Nanobody replacements against a Myrtoideae ubiquitin-like domain-containing protein

Target sequence: MAAPITSIGTERIDVRVRGQDDRILYFKINRTARLSRLFNIYCERRQLDVQTVQFLYEGNRITGNQTPQALGLEDGAELCAFVHQTGGGRQQHGHPISR

Starting nanobody, numbered sequentially along the chain: QVQLVESGGGLVQAGGSLRLSCAASGRTSGINVMGWFRQAQGKEREFVATIDLDDGKPYYTNSVKGRFTISRDDATNTVYLQMNSLKPEDTAIYYCAAGGDYVYEGDRVDIFTDYWGQGTQVTVSS

Backbone model:
């Protein structure tokens, strides 16, 4: 069955990822691609360790085994990326450790 | 297996024009974006222009906007780069690239693909 609204690009969607610094990275990816591919690219581009980053969609944690199709993402969907470890870390003195 | 064949490079005077072509052949069913990157001697390869083959949206690096135009021929899996008002700073090897997915931020685009052409030299004399 053809997609009801779109005639082009039904296999691919635009997804944007907003970081804590409000910078946005835009992806054009296949609806069936595993999100781990997007997560790895995002982290490489931002020089982050992918294991330290949570990705959220509408406030809910998403995982790399999921796909845009399985999550029902539509064209233009926005994901948020959060680094678990905050700036100070536990190796510093003089600053509170945050969680 | 995708083969990308570039053509159209050469020597041109500043202010002149060239048109590059890139034809994709082979198993092209997974190719959704094509474009051009360039590498000047002694510099890293940099993004020039891409076009999304599904919706036709082009992207350009800032230094070529208004001078270069990327276009496509849907029937032949060929993309073109019309380069006008060429400057000596445009001198480089121009590589065609193709892939399925891409990422962008501002005027920087990366194609996440394994397919590259052999390159064609563009030399702009002053």
């Amino acid at each position: 069955m053809a997609a009801p609204i779109t005639s082009i690009g039904t296999e691919r969607i635009d997804v944007r990822v907003r970081g804590q610094d409000d910078r946005i990275l835009y992806f054009k990816i296949n609806r069936t691609a595993r999100l781990s591919r997007l997560f790895n690219i995002y982290c490489e581009r931002r020089q982050l360790d992918v294991q330290t980053v949570q990705f959220l969609y509408e406030g809910n944690r998403i995982t790399g085994n999921q796909t845009p199709q399985a999550l029902g993402l539509e064209d233009g969907a926005e994901l948020c990326a959060f680094v678990h470890q905050t700036g100070g870390g536990r190796q510093q003195h003089g600053h509170p450790i945050s969680r | 297996q995708v083969q990308l064949v570039e053509s159209g490079g050469g020597l041109v005077q500043a202010g002149g024009s060239l048109r590059l072509s890139c034809a994709a052949s082979g198993r092209t069913s997974g190719i959704n974006v094509m474009g051009w990157f360039r590498q000047a001697q002694g510099k890293e390869r940099e993004f020039v222009a891409t076009i999304d083959l599904d919706d036709g949206k082009p992207y350009y690096t800032n230094s070529v906007k208004g001078r270069f135009t990327i276009s496509r021929d849907d029937a032949t899996n060929t993309v073109y780069l019309q380069m006008n008002s060429l400057k000596p700073e445009d001198t480089a090897i121009y590589y065609c690239a193709a892939g399925g997915d891409y990422v962008y931020e501002g005027d920087r685009v990366d194609i996440f693909t394994d397919y590259w052409g052999q390159g064609t030299q563009v030399t702009v004399s002053s």

All structures and outcomes here were computed, and no affinity was measured.

1. Asp101Glu and Tyr102Asp altered the binder's CDR3. Asp101 had touched target Ile29, Asn30 and Arg37, while Tyr102 had packed on target Lys28 and hydrogen-bonded to it, backbone to backbone. Note: the pair was expected to weaken the complex greatly. No reliable pose emerged, possibly because aspartate could not replace the ring's packing. The starting design remained the current lead.

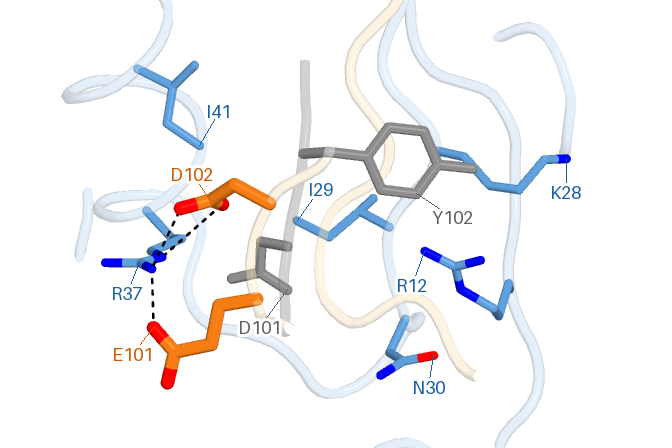
Asp101Glu and Tyr102Asp near target Lys28, Asn30 and Arg37, with old side chains gray, new ones orange and target residues blue. Each close-up shows one of several predicted models, with close polar atoms joined by dashes; some don't hold up in repeat predictions, and the text doesn't count them.

2. Asp52Asn in CDR2 and Asp110Tyr in CDR3 replaced acids that had formed salt bridges, Asp52 with target Arg12 and Lys28, and Asp110 with target Arg45. Were the binder to take on both, the predicted result would be a loss of binding. The variant could not be placed confidently and was dropped. Neutral side chains probably suited these basic partners less well.

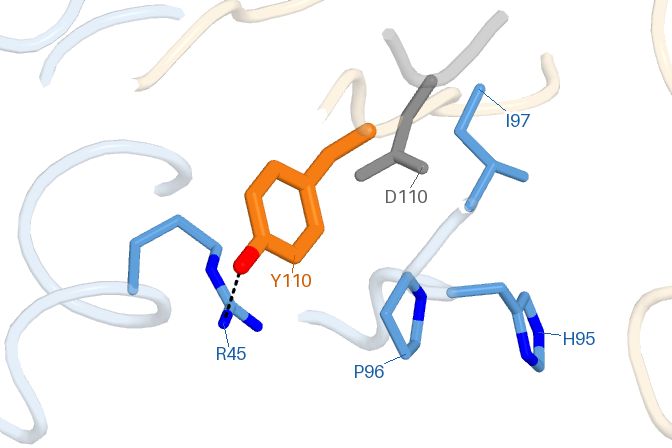
Asp110Tyr with target Arg45, His95, Pro96 and Ile97.

3. Gly100Ser and Thr113Asp changed CDR3, where Gly100 had grazed target Arg12 and Thr113 had made no lasting contact. The variant's predicted affinity increased, and it became the current lead. Ser100 brushed target Arg12 and Arg37, and Asp113 formed a salt bridge with that helical Arg37. The added charge pair plausibly outweighed binder Asp101's lost contacts with target Ile29 and Asn30, though neither replacement was tested alone.

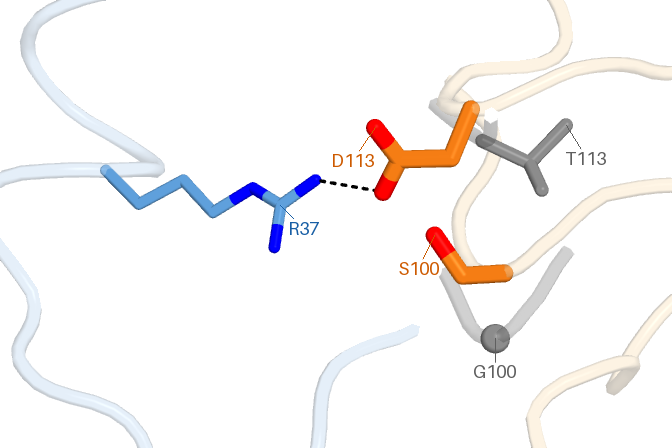
Gly100Ser and Thr113Asp beside target Arg37.

4. Tyr104Glu and Arg108Gly came next. Tyr104 had packed on target Tyr26 and bonded to its backbone, while Arg108 had rested on target Arg45 despite their like charges. Note: these replacements were expected to weaken the complex sharply. Glu104 kept only the backbone bond, Gly108 lost contact and the pose shifted. The lost packing probably cost more than relieving the repulsion gained, and neither was kept.

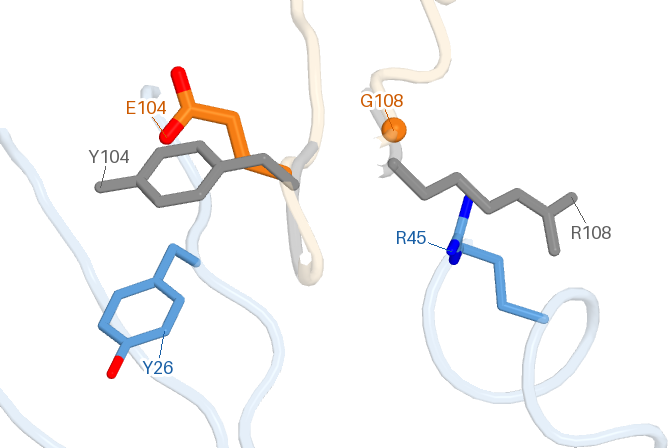
Tyr104Glu and Arg108Gly with target Tyr26 and Arg45.

5. Glu105Arg was combined with Phe112Met. Glu105 had paired with target Arg23 and Arg46 and packed on Leu25, while Phe112 had lain against target Ile41. Were the binder to adopt them, a large loss of binding would be expected. The variant had no dependable pose and was discarded. Reversing a charge between target arginines likely turned attraction into repulsion.

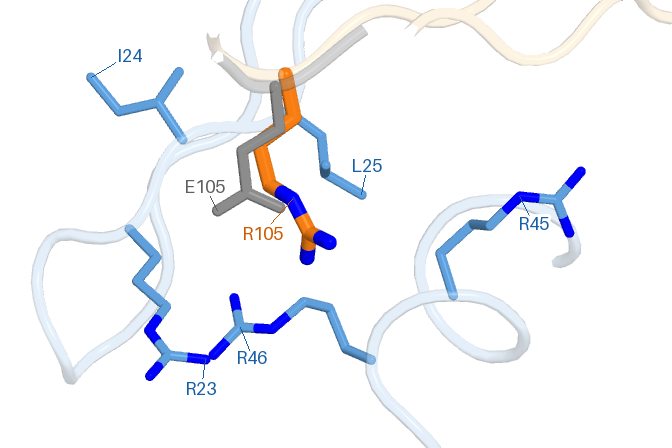
Glu105Arg near target Arg23, Leu25 and Arg46.

6. Val103Ser and Phe112Met replaced hydrophobic residues that had covered target Leu25 and Phe27 (Val103) and target Ile41 (Phe112). The variant's computed affinity decreased steeply, and the current lead stood. Its placement was uncertain. A small polar serine probably suited the nonpolar patch poorly, although Met112, shared with trial 5, could also have contributed.

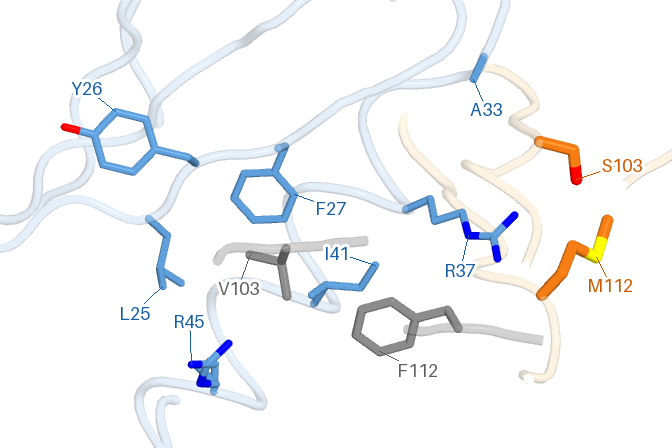
Val103Ser and Phe112Met, overlaid on the earlier pose, near target Leu25, Phe27 and Ile41.

7. Asp55Trp in CDR2 and Tyr102Gln both concerned target Lys28, which had a salt bridge to Asp55 and packed against Tyr102. Note: the combination was expected to weaken the complex severely. The pose moved, with Trp55 lying on target Thr10, while Gln102 packed on Lys28 and bonded to its backbone. Losing the charge pair may have mattered, and the variant was set aside.

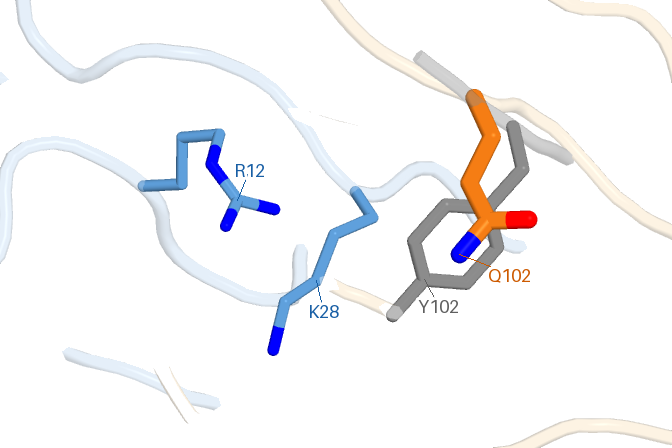
Tyr102Gln with target Arg12 and Lys28.

8. Val103Ile accompanied Asp110Met. Val103 had packed on target Leu25 and Phe27, and Asp110 had paired with target Arg45. Were the binder to carry both, the modelled result would be much weaker binding. Ile103 kept target Phe27 but exchanged Leu25 for Ile41 and Arg45, which Met110 only skimmed. The missing salt bridge or the bulkier isoleucine could have been responsible, and neither went forward.

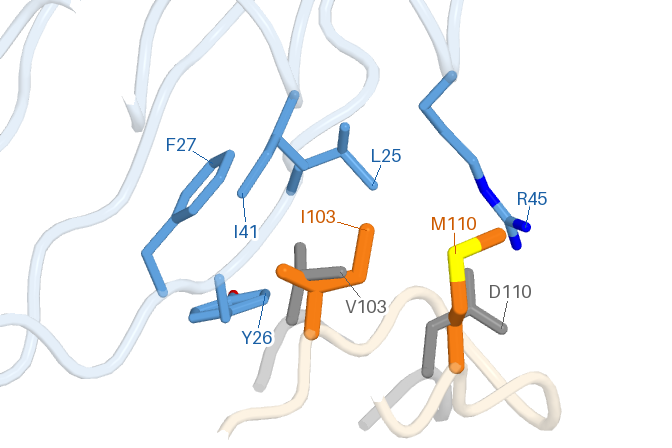
Val103Ile and Asp110Met among target Leu25, Phe27, Ile41 and Arg45.

9. Tyr102His and Phe112Tyr exchanged the rings lying on target Lys28 and Ile41, respectively. The variant's predicted affinity fell far below that of the current lead, which was retained. With no trustworthy pose, contacts could not explain the result, though the smaller, more polar histidine may have covered the lysine less well.

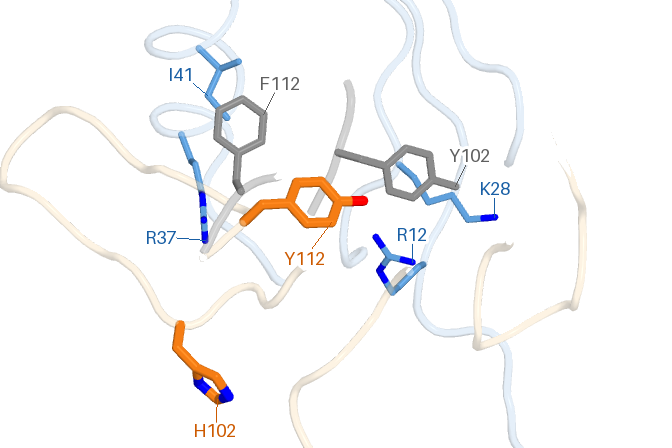
Tyr102His and Phe112Tyr, overlaid on the earlier pose, near target Lys28 and Ile41.

10. Asn32Tyr in CDR1 joined Asp101Glu. Asn32 had packed on target Arg12, and Asp101 had salt bridges to target Arg12 and Arg37. Note: the pair was expected to strengthen the complex, giving a new current lead. Tyr32 stayed on Arg12 and added a hydrogen bond to target Glu11. Glu101 kept Arg37 and regained target Ile29 and the Asn30 backbone. Longer reach may have helped at either position, which pointed to Asp102 as the likelier problem in trial 1.

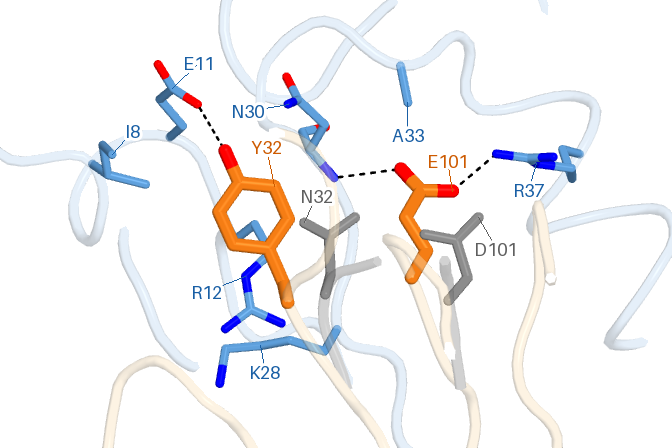
Asn32Tyr and Asp101Glu near target Glu11, Arg12, Asn30 and Arg37.

11. Asp55Leu was paired with Tyr104Phe. Asp55 had formed a salt bridge with target Lys28, while Tyr104 had packing and a backbone bond with target Tyr26. Were the binder to take these on, a major loss of binding would be predicted, so neither was kept. Phe104 preserved the tyrosine's contacts, but Leu55 hardly reached Lys28, making the lost charge the likelier cause.

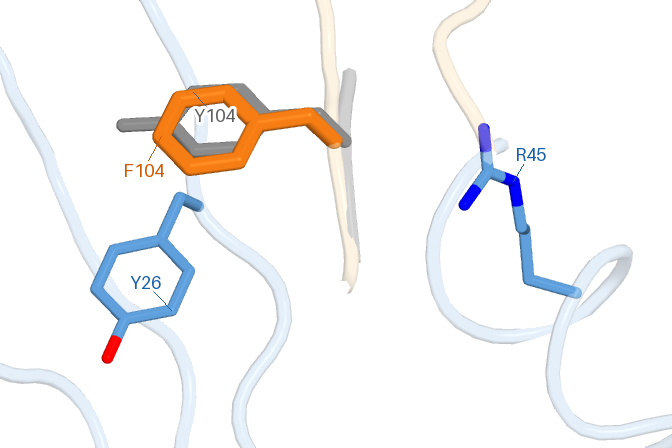
Tyr104Phe with target Tyr26 and Arg45.

12. Tyr102Leu and Phe112Trp again altered the residues packed on target Lys28 and Ile41. The variant's modelled affinity decreased greatly, and it was dropped. Leu102 held the backbone bond to Lys28 but lost the packing, while Trp112 still met Ile41. The uncovered lysine may explain the decline, although tryptophan's bulk could not be excluded.

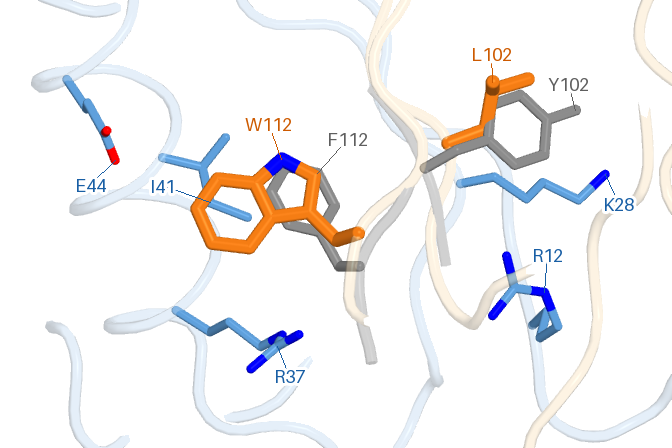
Tyr102Leu and Phe112Trp near target Lys28, Ile41 and Glu44.

13. Arg108Tyr and Phe112Tyr replaced residues resting on target Arg45 and Ile41, respectively. Note: they were expected to leave the complex about as strong, and the current lead stayed. Each tyrosine kept its predecessor's packing, while the salt bridge to Arg45 passed from binder Asp110 to Glu105. Tyr112 thus appeared tolerable, casting more suspicion on His102 in trial 9.

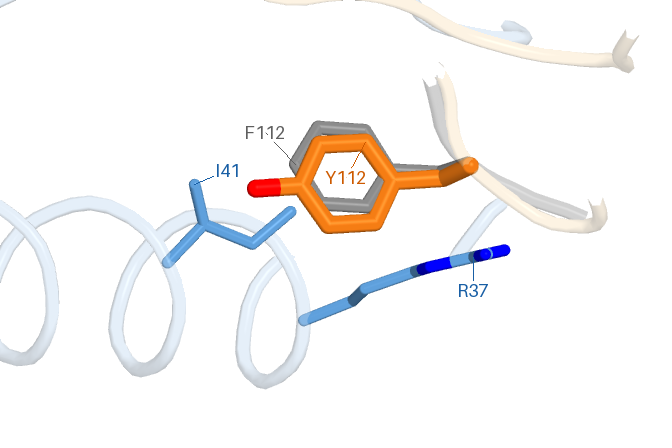
Phe112Tyr beside target Arg37 and Ile41.

14. Tyr104Arg and Phe112Ile replaced the aromatics lying on target Tyr26 and Ile41. Were the binder to adopt both, the predicted result would be improved binding, and this variant became the current lead. Arg104 retained the packing and backbone bond with Tyr26, and Ile112 still met Ile41. Binder Val103 no longer packed on Ile41, nor Arg108 on target Arg45. Arginine can stack on aromatic rings, but the contacts did not explain the gain.

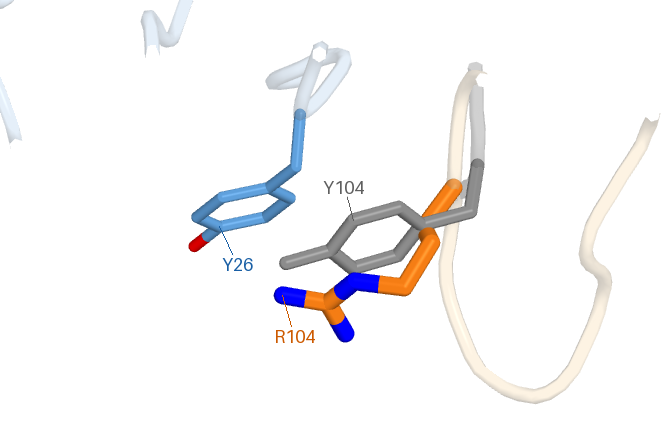
Tyr104Arg against target Tyr26.

15. Glu101Asn came with Asp110Ser. Glu101 had engaged target Ile29, Asn30 and Arg37, and Asp110 had packed and paired with target Arg45. The variant's predicted affinity decreased, leaving the current lead in place. Asn101 only grazed target Lys28 and Arg37, Ser110 hydrogen-bonded to Arg45, and binder Ser100 lost its backbone bond to target Arg12. A salt bridge gained between binder Glu105 and target Arg23 apparently could not offset the missing acids.

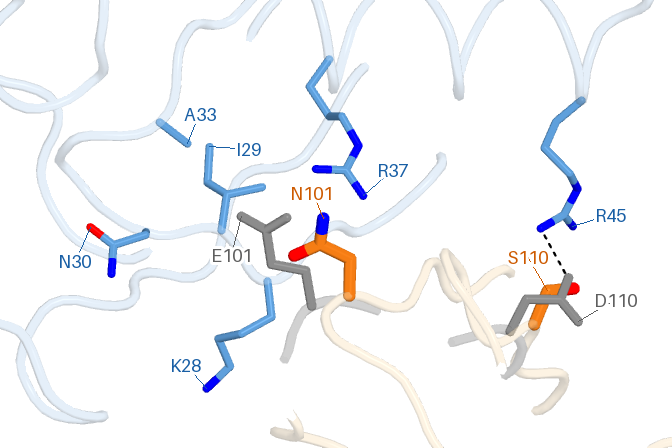
Glu101Asn and Asp110Ser near target Asn30, Arg37 and Arg45.

16. Asp54Ser in CDR2 accompanied Arg104Val. Asp54 had packed and paired with target Arg12, and Arg104 had lain on target Tyr26. Note: the pair was expected to weaken the complex greatly, and was not kept. The pose shifted, Ser54 merely brushed target Arg12 and Lys28, and Val104 retained only its backbone bond. Lost charge pairing and lost packing probably both contributed.

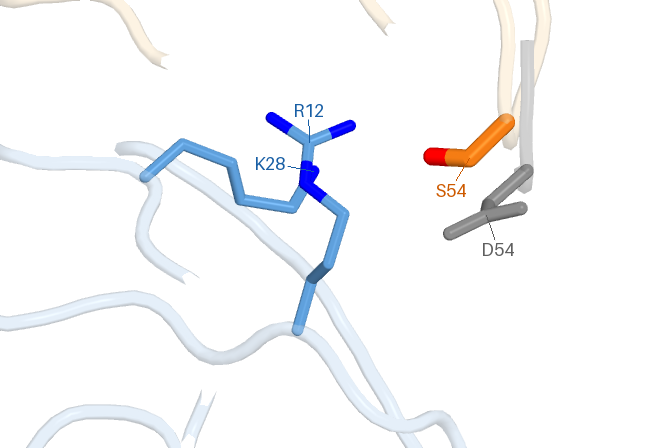
Asp54Ser beside target Arg12 and Lys28.

17. Arg104Leu and Asp113Pro replaced the binder's partners for target Tyr26 and Arg37, respectively. Were the binder to carry them, the computed result would be far weaker binding. The variant lacked a credible pose and was discarded. Proline could not preserve the salt bridge and may have distorted the loop, while leucine's effect remained unresolved.

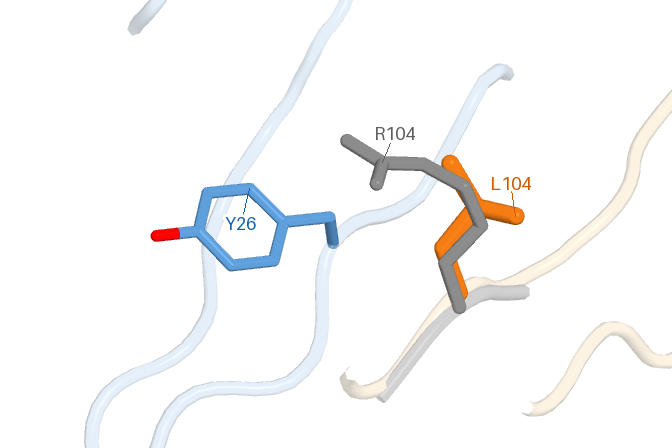
Arg104Leu beside target Tyr26.

18. Ser100Lys was combined with Tyr102Asp. Ser100's backbone had bonded to target Arg12, and Tyr102 had packing and a backbone bond with target Lys28. The variant's predicted affinity dropped sharply, so the current lead stood. It adopted a different pose, with neither new residue in steady contact. Lysine may have been repelled by Arg12, while aspartate again removed the ring.

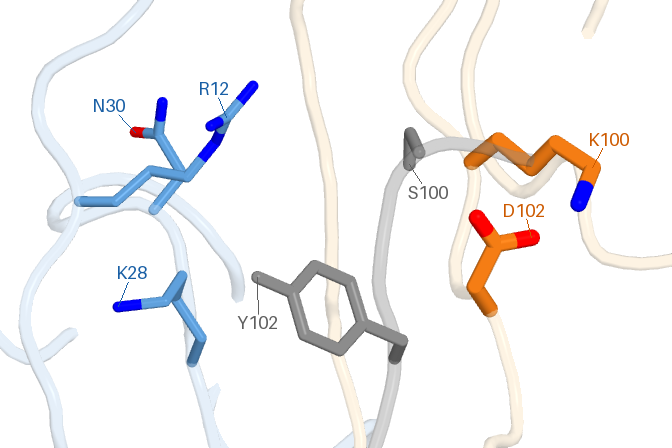
Ser100Lys and Tyr102Asp near target Arg12, Lys28 and Asn30.

19. Arg104Tyr reversed the earlier replacement facing target Tyr26, while Gly106Arg changed a position with no lasting contact. Note: these were expected to leave the complex essentially unchanged, and were not carried forward. Tyr104 kept the Tyr26 contacts, Arg106 found no steady partner, and binder Val103 and Arg108 regained packing on target Ile41 and Arg45. Tyrosine and arginine therefore seemed comparably suited to position 104.

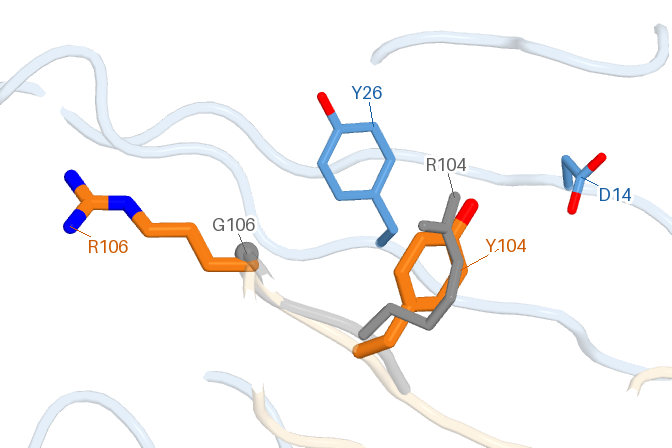
Arg104Tyr and Gly106Arg near target Asp14 and Tyr26.

The best design came from trial 14 and carried Asn32Tyr, Gly100Ser, Asp101Glu, Tyr104Arg, Phe112Ile and Thr113Asp. It had a confidently modelled interface and was predicted to bind far better than the start.

Final sequence: QVQLVESGGGLVQAGGSLRLSCAASGRTSGIYVMGWFRQAQGKEREFVATIDLDDGKPYYTNSVKGRFTISRDDATNTVYLQMNSLKPEDTAIYYCAAGSEYVREGDRVDIIDDYWGQGTQVTVSS

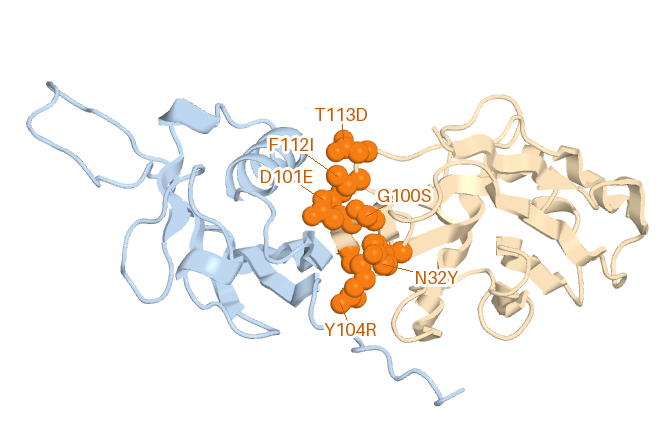
The final complex, with the target pale blue, the binder pale orange and side chains that differ from the start as orange spheres.

The predictions favored acidic residues facing this target's basic surface: Asp52 and Asp54 at target Arg12, Asp52 also at Lys28, Glu101 and Asp113 at Arg37, Glu105 at Arg46, and Asp110 at Arg45. Asp55 also seemed worth keeping, although its salt bridge was absent from the final model.

They also favored CDR3 backbone pairing with the target strand at Tyr26 and Lys28, supported by side-chain packing. That meant tyrosine at binder position 102, valine at 103 over target Leu25 and Phe27, and arginine or tyrosine at 104. The best design also placed Ile112 on target Ile41, and Tyr32 and Ser100 at target Arg12.

Because replacements came in pairs, individual roles remained inferences. Overall, the predictions disfavored neutralizing or reversing the interface acids, replacing Tyr102 or Val103, and losing side-chain packing on target Tyr26.